# Reshaping a two-helix minibinder against a DUF327 protein

The target, a DUF327 domain-containing protein from Bacillota: MERVRLITGLTRIATTGHGERATPATRVPFREQLARSHAMQFNERIDRALQEIDELGRRLTESLSQHDLQLYREAIGRLFRDLTHHMMEVRQNLEWDSYAWEQRTMVTIQRVDQRLEELARMVLEQEQDRLAILAAVDEIRGLLLDVRM

The starting binder, 81 residues long: NELLEIRRSLLERNKEGDEVLEKYEPDFKAAYKKFPDKNSPEAKELKEELEEFEREYEEWKKEQEEKIKKVEKKIKEEEEQ

The predicted pose of the binder on its target:
């Protein structure tokens, strides 16, 4: 007899050490499915913001201009406002355990803010160091990957 | 202002819950339809899984609606001051 499996992220039948637990009745709670769906939708939003930030970072490393620095900072600022707003939403609705994500995100915001100030000083220098600016943008990109749920 | 943001968040969460149910039910129906014997233990277990999922959704939905009513009442009270 072929077991039925639902496609939409339902838990696969668990291997058990007990015969009575060999049934396919591993339940998928509604609240867990809601949390997974929310995280997926949030991550899609974050990935789009990261794509924009990546493009602006590339432009900044090519132009070394204050204008492109401002656009880059503004895009990161929009992402940070979205993250802060989302942390408030998660706290108000408590549909899943988001503590690790919140802590990771707060640390990330602090680190990126610090690196952005360093980057801004590098761009404003009379003799700009292109390799240092590239490294700063790359480091910021790596840090921002931690805000995904 | 803050109450309006809380209301917006709750409405969005309510929509997300409806979307999860809408995604789950078609997959359940497709899987259930494939059972040749609807009285088999496996078919009954799948049906019970859907019923429990729906029960949890209804409980969650009731909680969300109560939260929304509370916020809307507070917004109305502040507008009347």
């Amino acid at each position: 007899m072929e077991r039925v499996r639902l496609i939409t992220g339902l838990t696969r039948i668990a291997t058990t050490g007990h015969g009575e637990r060999a049934t396919p009745a591993t339940r998928v709670p509604f609240r867990e499915q809601l949390a997974r769906s929310h995280a997926m939708q949030f991550n899609e939003r974050i990935d789009r913001a990261l794509q924009e930030i990546d493009e602006l970072g590339r432009r900044l490393t090519e132009s070394l201009s204050q204008h492109d620095l401002q656009l880059y900072r503004e895009a990161i600022g929009r992402l940070f406002r979205d993250l802060t707003h989302h942390m408030m939403e998660v706290r108000q609705n408590l549909e899943w355990d988001s503590y690790a994500w919140e802590q990771r995100t707060m640390v990330t915001i602090q680190r990126v803010d610090q690196r952005l100030e360093e980057l801004a000083r590098m761009v404003l220098e009379q003799e700009q160091d292109r390799l240092a600016i590239l490294a700063a943008v790359d480091e910021i990109r790596g840090l921002l990957l931690d805000v995904r749920m | 202002n803050e109450l309006l943001e809380i209301r917006r968040s709750l409405l969005e969460r309510n929509k997300e819950g409806d979307e999860v149910l809408e995604k789950y039910e078609p997959d359940f129906k497709a899987a259930y339809k494939k059972f040749p014997d609807k009285n088999s233990p496996e078919a009954k277990e799948l049906k019970e899984e859907l019923e429990e999922f729906e029960r949890e959704y209804e409980e969650w939905k009731k909680e969300q609606e109560e939260k929304i009513k509370k916020v809307e009442k507070k917004i109305k009270e502040e507008e009347e001051q």

The site centered on the target's helical stretch from Phe30 to His38, with a loop before it and a second patch around Glu89 and Asn93. Binder Val20, Phe53, Tyr57 and Trp60 gathered around target Phe30, while binder Glu16 hydrogen-bonded to target His38 and binder Glu63 paired with target Arg31.

All structures and outcomes here were computed, so real binding may differ. Each mutant was built on, and compared with, the best design so far, called the template.

## The Arg27 loop and the His38 face

Against the starting template, the mutant with Glu49 to Asn and Phe53 to Asn won on predicted affinity. Phe53 had rested on target Pro29, Phe30 and Gln33; Asn53 instead hydrogen-bonded to target Arg27 and the Val28 backbone. Asn49 packed on target Leu10 and Arg27, where the glutamate had made little contact. Small amides may suit this loop's exposed polar groups, though neither was tested separately. Both were kept.

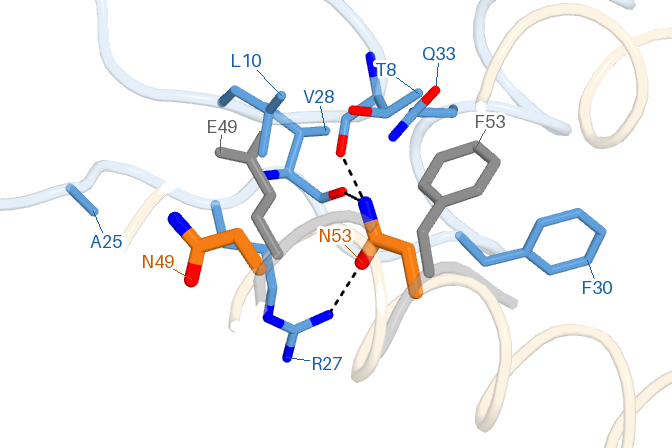
Phe53 to Asn and Glu49 to Asn near target Arg27, Val28 and Phe30, with old side chains gray, new ones orange and target residues blue. Throughout, dashed lines are the polar contacts of just the one model drawn; a bond that most other predictions lack is treated as absent in the text.

Together, Leu10 to Arg, Glu16 to Asp and Glu19 to Val made predicted binding far weaker. The model could not place this mutant reliably, so no contacts explain the loss. A shorter side chain might have cost Glu16's hydrogen bond to target His38, but any of the three could be responsible.

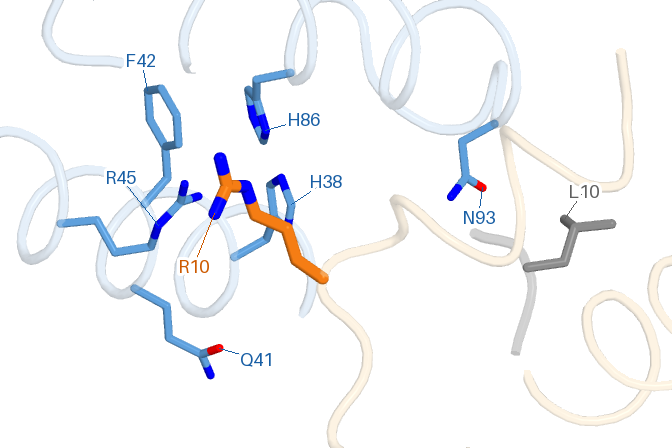
Leu10 to Arg, laid onto the earlier pose, near target His38, Arg45 and Asn93.

The binder was next altered by Arg13 to Met and Phe35 to Tyr, and its predicted grip tightened. Arg13 had formed a salt bridge with target Glu89. As the binder shifted, Met13 gave that up and lay against target Leu34, His38 and Trp96, a surface that plausibly suits a flexible, nonpolar chain. Binder position 35 made no lasting contact, making methionine the likelier contributor. Both entered the template.

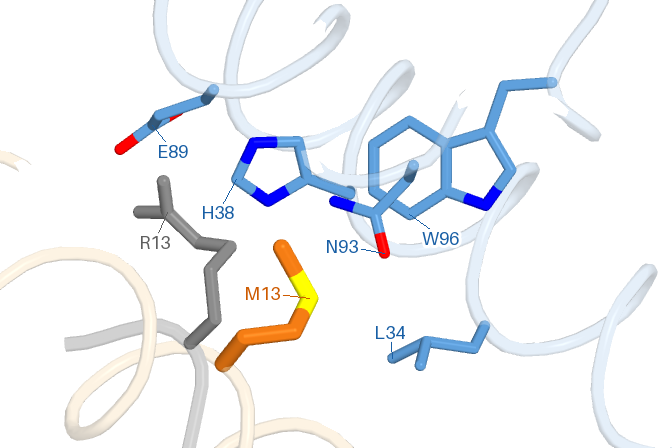
Arg13 to Met among target Leu34, His38, Glu89, Asn93 and Trp96.

## Around Phe30 and Leu34

With Glu5 to Asp, Val20 to Ile and Glu51 to Asp, the mutant roughly matched the template in predicted binding. The pose moved, but Ile20 covered the same target residues as valine: Phe30, Gln33 and Leu34. Asp5 lost glutamate's contact with target Met88, and binder position 51 stayed clear of the target. The template was unchanged.

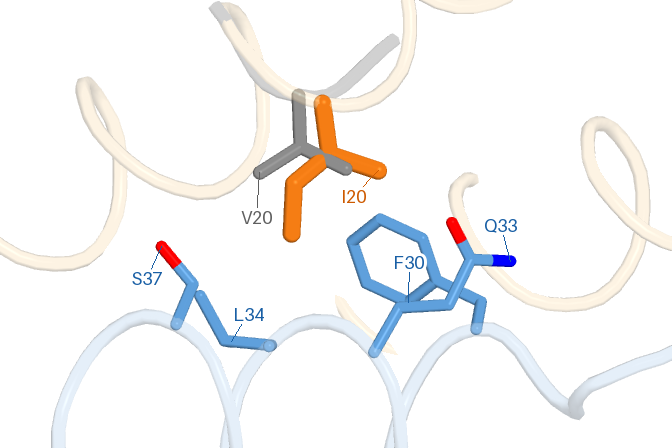
Val20 to Ile beside target Phe30, Gln33 and Leu34, with the old binder laid onto the new pose.

The binder bearing Glu16 to Leu and Tyr24 to Ser was predicted to perform like the template. Leu16 traded the hydrogen bond to target His38 for packing across Leu34, Ser37, His38 and Gln41. Ser24 kept little of tyrosine's contact with target Ala25, Thr26 and Gln33. Gains and losses may have canceled in the shifted pose, and neither substitution was retained.

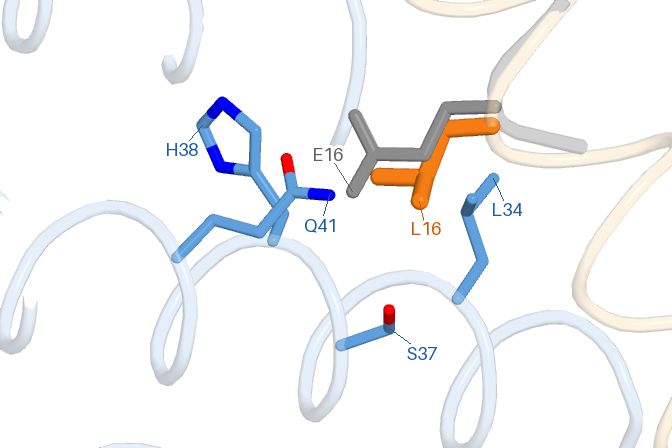
Glu16 to Leu against target Leu34, Ser37, His38 and Gln41.

Glu42 to Gln, Leu50 to Ile and Tyr57 to Phe were tried together, and binding dropped sharply, per the model. Phe57 still packed on target Phe30, and the other two positions had no steady target contact before or after. The pose shifted, and binder Tyr24 left target Ala25 and Thr26, but the contacts do not explain so large a loss.

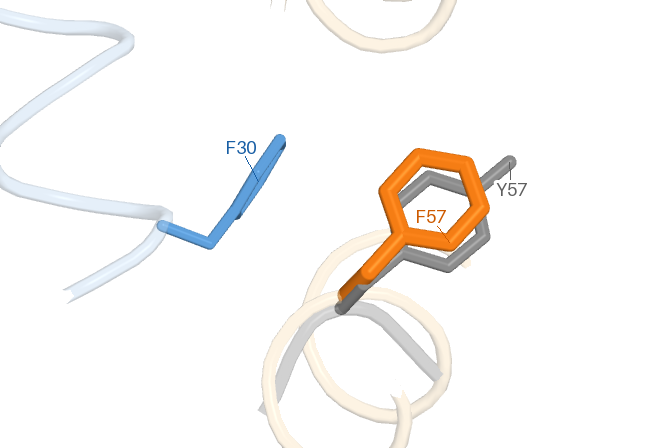
Tyr57 to Phe beside target Phe30, with the old binder laid onto the new pose.

## The Met88 to Asn93 patch

Against the template, Glu5 to Leu, Leu10 to His and Glu12 to Lys won on computed affinity. Glu12 had sat near another negative charge, target Glu89; Lys12 formed a salt bridge with it, despite approaching positive target Arg45. His10 packed on target Gln92, which leucine had only grazed, and hydrogen-bonded to Asn93. Leu5 touched target Met88 more lightly than glutamate had, while the shifted pose brought binder Ser9 onto target Met88 and Asn93. Better charge and polar matching probably helped, and all three were carried forward.

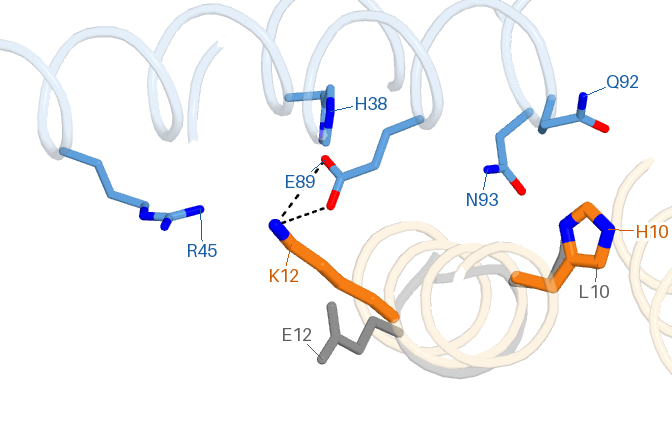
Glu12 to Lys and Leu10 to His near target Arg45, Glu89, Gln92 and Asn93.

The mutant with Leu5 to Phe and Glu16 to Asp was predicted to bind less tightly than this new template. Phe5 packed more fully on target His85 and Met88, but Asp16 lost the bond to target His38, presumably for lack of reach. Binder Ser9 and His10 also lost their hydrogen bonds to target Asn93.

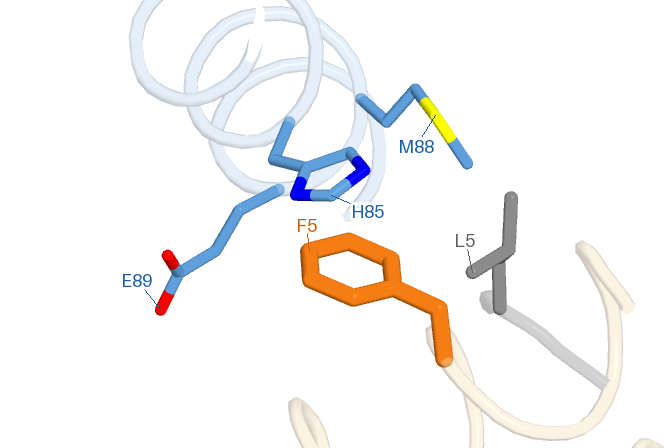
Leu5 to Phe beside target His85, Met88 and Glu89.

## The Phe30 helix and its flanks

The binder was altered by Asn14 to Ser and Tyr57 to Phe, leaving its predicted grip about as it was. Binder position 14 made no steady contact, and either ring packed on target Phe30. The hydroxyl thus seemed dispensable, suggesting that the earlier loss with Phe57 owed more to its companion substitutions or to that template.

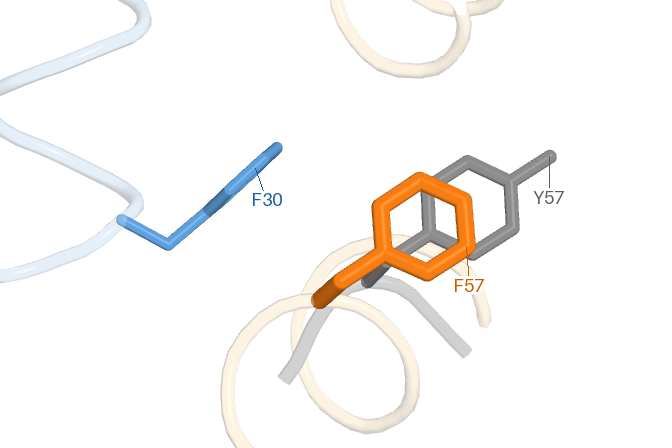
Tyr57 to Phe next to target Phe30.

With Glu16 to Leu and Leu46 to Val, predicted binding stood level with the template. Leu16 again replaced a hydrogen bond with packing, here on target Leu34, Ser37 and His38, while binder position 46 stayed off the target. Leucine and glutamate appeared to be comparable ways of meeting this partly polar surface. The template kept glutamate.

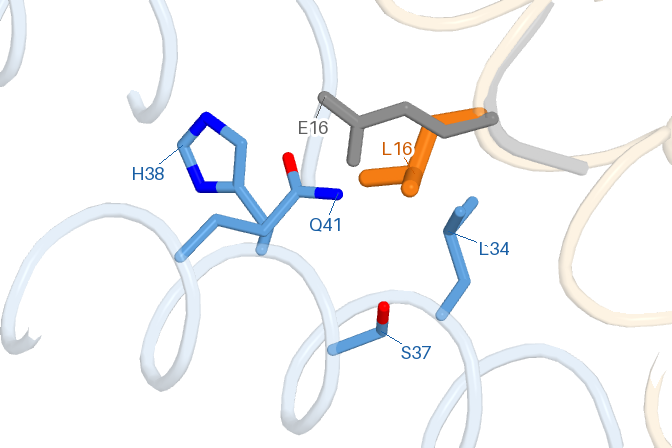
Glu16 to Leu across target Leu34, Ser37 and His38.

The binder bearing Ile6 to Met, Leu46 to His and Glu56 to Met underperformed the template by a wide predicted margin. Met6 only brushed target Met88 and Gln92, where isoleucine had packed, and His46 grazed target Thr26. Met56 still lay on target Pro29, but its side chain could not accept the Phe30 backbone hydrogen bond as glutamate had. Weakening both ends of the interface may explain the size of the loss.

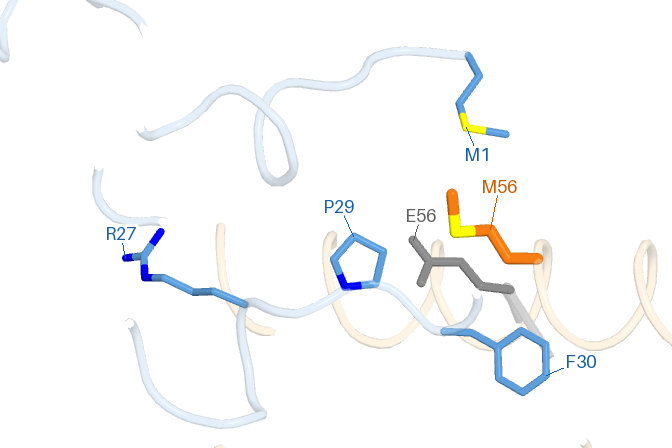
Glu56 to Met near target Arg27, Pro29 and Phe30.

## Asn93 and the rim

When His10 to Asn, Glu52 to Asp and Glu63 to Asp were tried, modelled binding fell. Asn10 lost the hydrogen bond to target Asn93 and most of the contact with Gln92. Asp63 no longer formed a salt bridge with target Arg31, and binder position 52 remained out of contact. Both polar interactions probably needed the longer reach of the original residues.

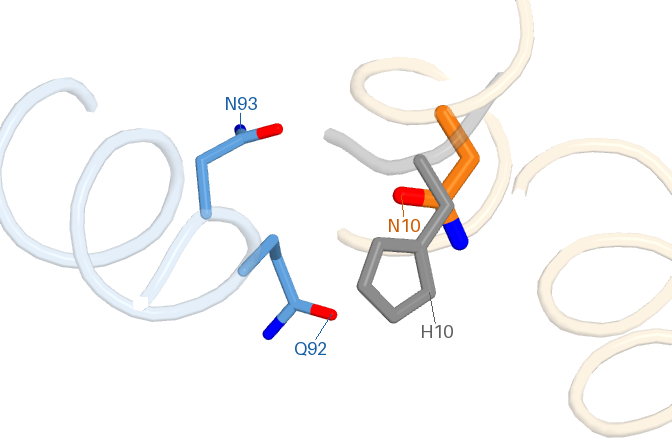
His10 to Asn beside target Gln92 and Asn93.

Against the template, Leu21 to Gln, Pro26 to Lys and Lys73 to Glu tied on predicted affinity. Binder position 21 only skimmed target Phe30 with either side chain, and the other two had no steady contact. These peripheral positions seemed tolerant, and the template stayed as it was.

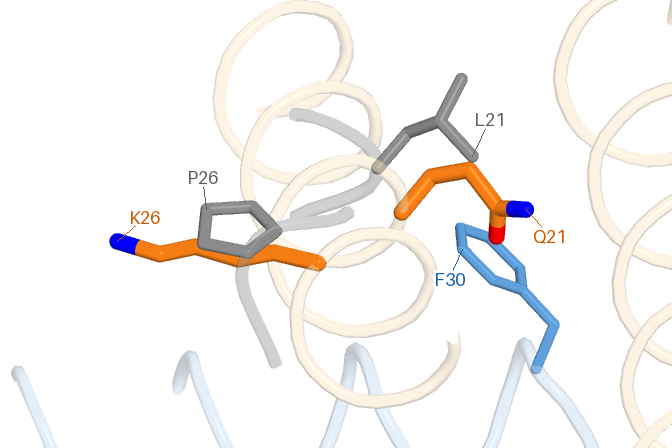
Leu21 to Gln and Pro26 to Lys, shown with target Phe30.

## Between Leu34 and Leu94

The mutant with Met13 to Ser and Leu46 to Ile was expected to bind far less tightly than the template. Met13 had spanned target Leu34, His38, Asn93 and Leu94, linking the two patches, whereas Ser13 reached only Asn93. Binder position 46 made no steady contact and had tolerated valine, so the lost methionine packing was the likelier cause.

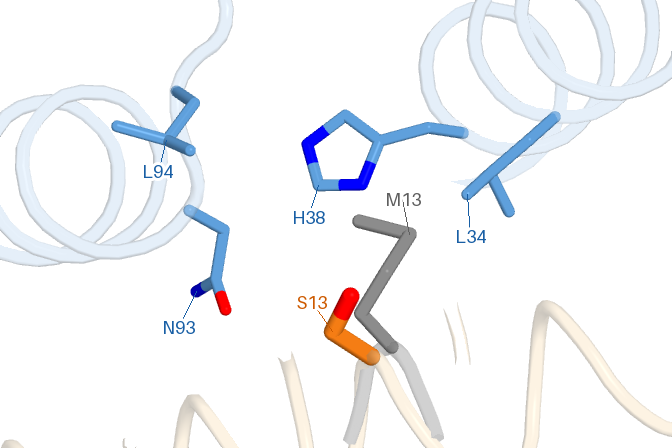
Met13 to Ser among target Leu34, His38, Asn93 and Leu94.

## The Arg31 and Met88 edges

The binder was altered by Tyr57 to Trp, Glu59 to Arg and Gln64 to His, and its modelled grip loosened. Trp57 still packed on target Phe30, and His64 kept glutamine's hydrogen bond to target Asn93. Arg59, like glutamate, only grazed target Arg31. Charge repulsion there or the bulkier ring might have mattered, but the contacts give no clear answer.

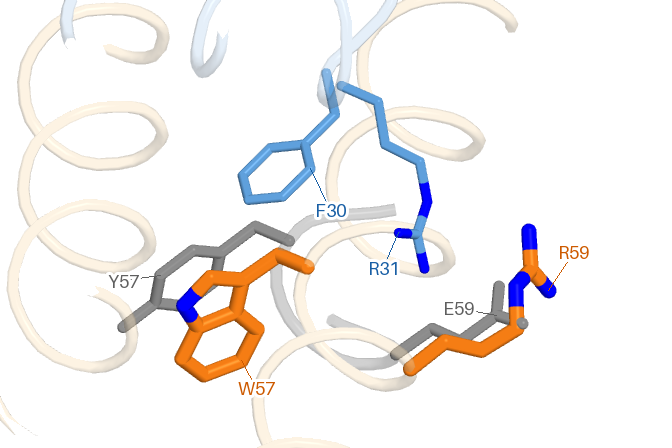
Tyr57 to Trp and Glu59 to Arg near target Phe30 and Arg31.

With Leu5 to Phe and Glu56 to His, the mutant fell below the template in predicted binding. His56 lost glutamate's packing on target Pro29 and its bond to the Phe30 backbone. Phe5 again packed on target His85 and Met88, and binder Ser9 again left Met88. The ring may have displaced that contact, though it was never tested alone.

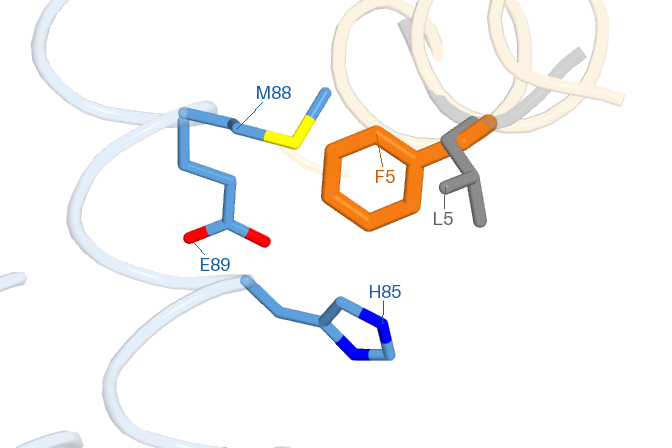
Leu5 to Phe against target His85 and Met88.

## What the target wants from a binder

The best design combined Leu5, His10, Lys12, Met13, Tyr35, Asn49 and Asn53, and was predicted to bind far better than the start.

Its sequence: NELLLIRRSHLKMNKEGDEVLEKYEPDFKAAYKKYPDKNSPEAKELKENLEENEREYEEWKKEQEEKIKKVEKKIKEEEEQ

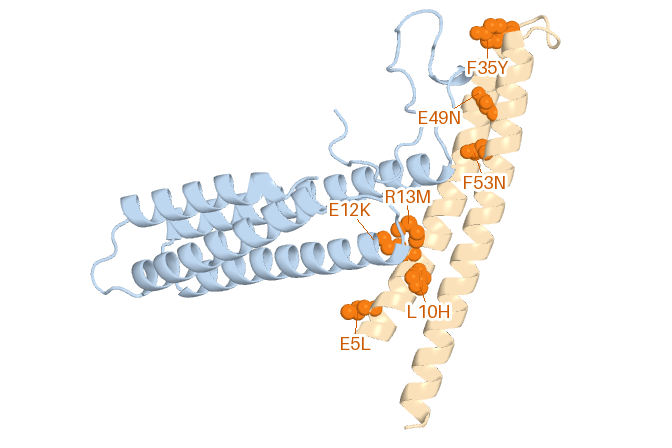
The final complex, with the target pale blue, the binder pale orange and side chains that differ from the start as orange spheres.

The predictions favor a nonpolar center: binder Met13 between target Leu34 and Leu94, with valine or isoleucine at 20, tyrosine or phenylalanine at 57, and Trp60 around target Phe30. Binder Ile6 extends the packing to target Met88 and Gln92.

Around that center, they favor well-matched polar groups. Binder Lys12 pairs with target Glu89 and binder Glu63 with target Arg31. Binder Ser9, His10 and Gln64 hydrogen-bond to target Asn93, binder Asn53 to target Gln33, and binder Glu56 to the target's Phe30 backbone. Binder position 16 accepts glutamate or leucine.

They argue against shortening binder positions 10, 13 or 63, aspartate at 16, phenylalanine at 5, and replacing Glu56. Each appeared only in mutants with weaker predicted binding, though always alongside other substitutions, so the individual effects remain inferences.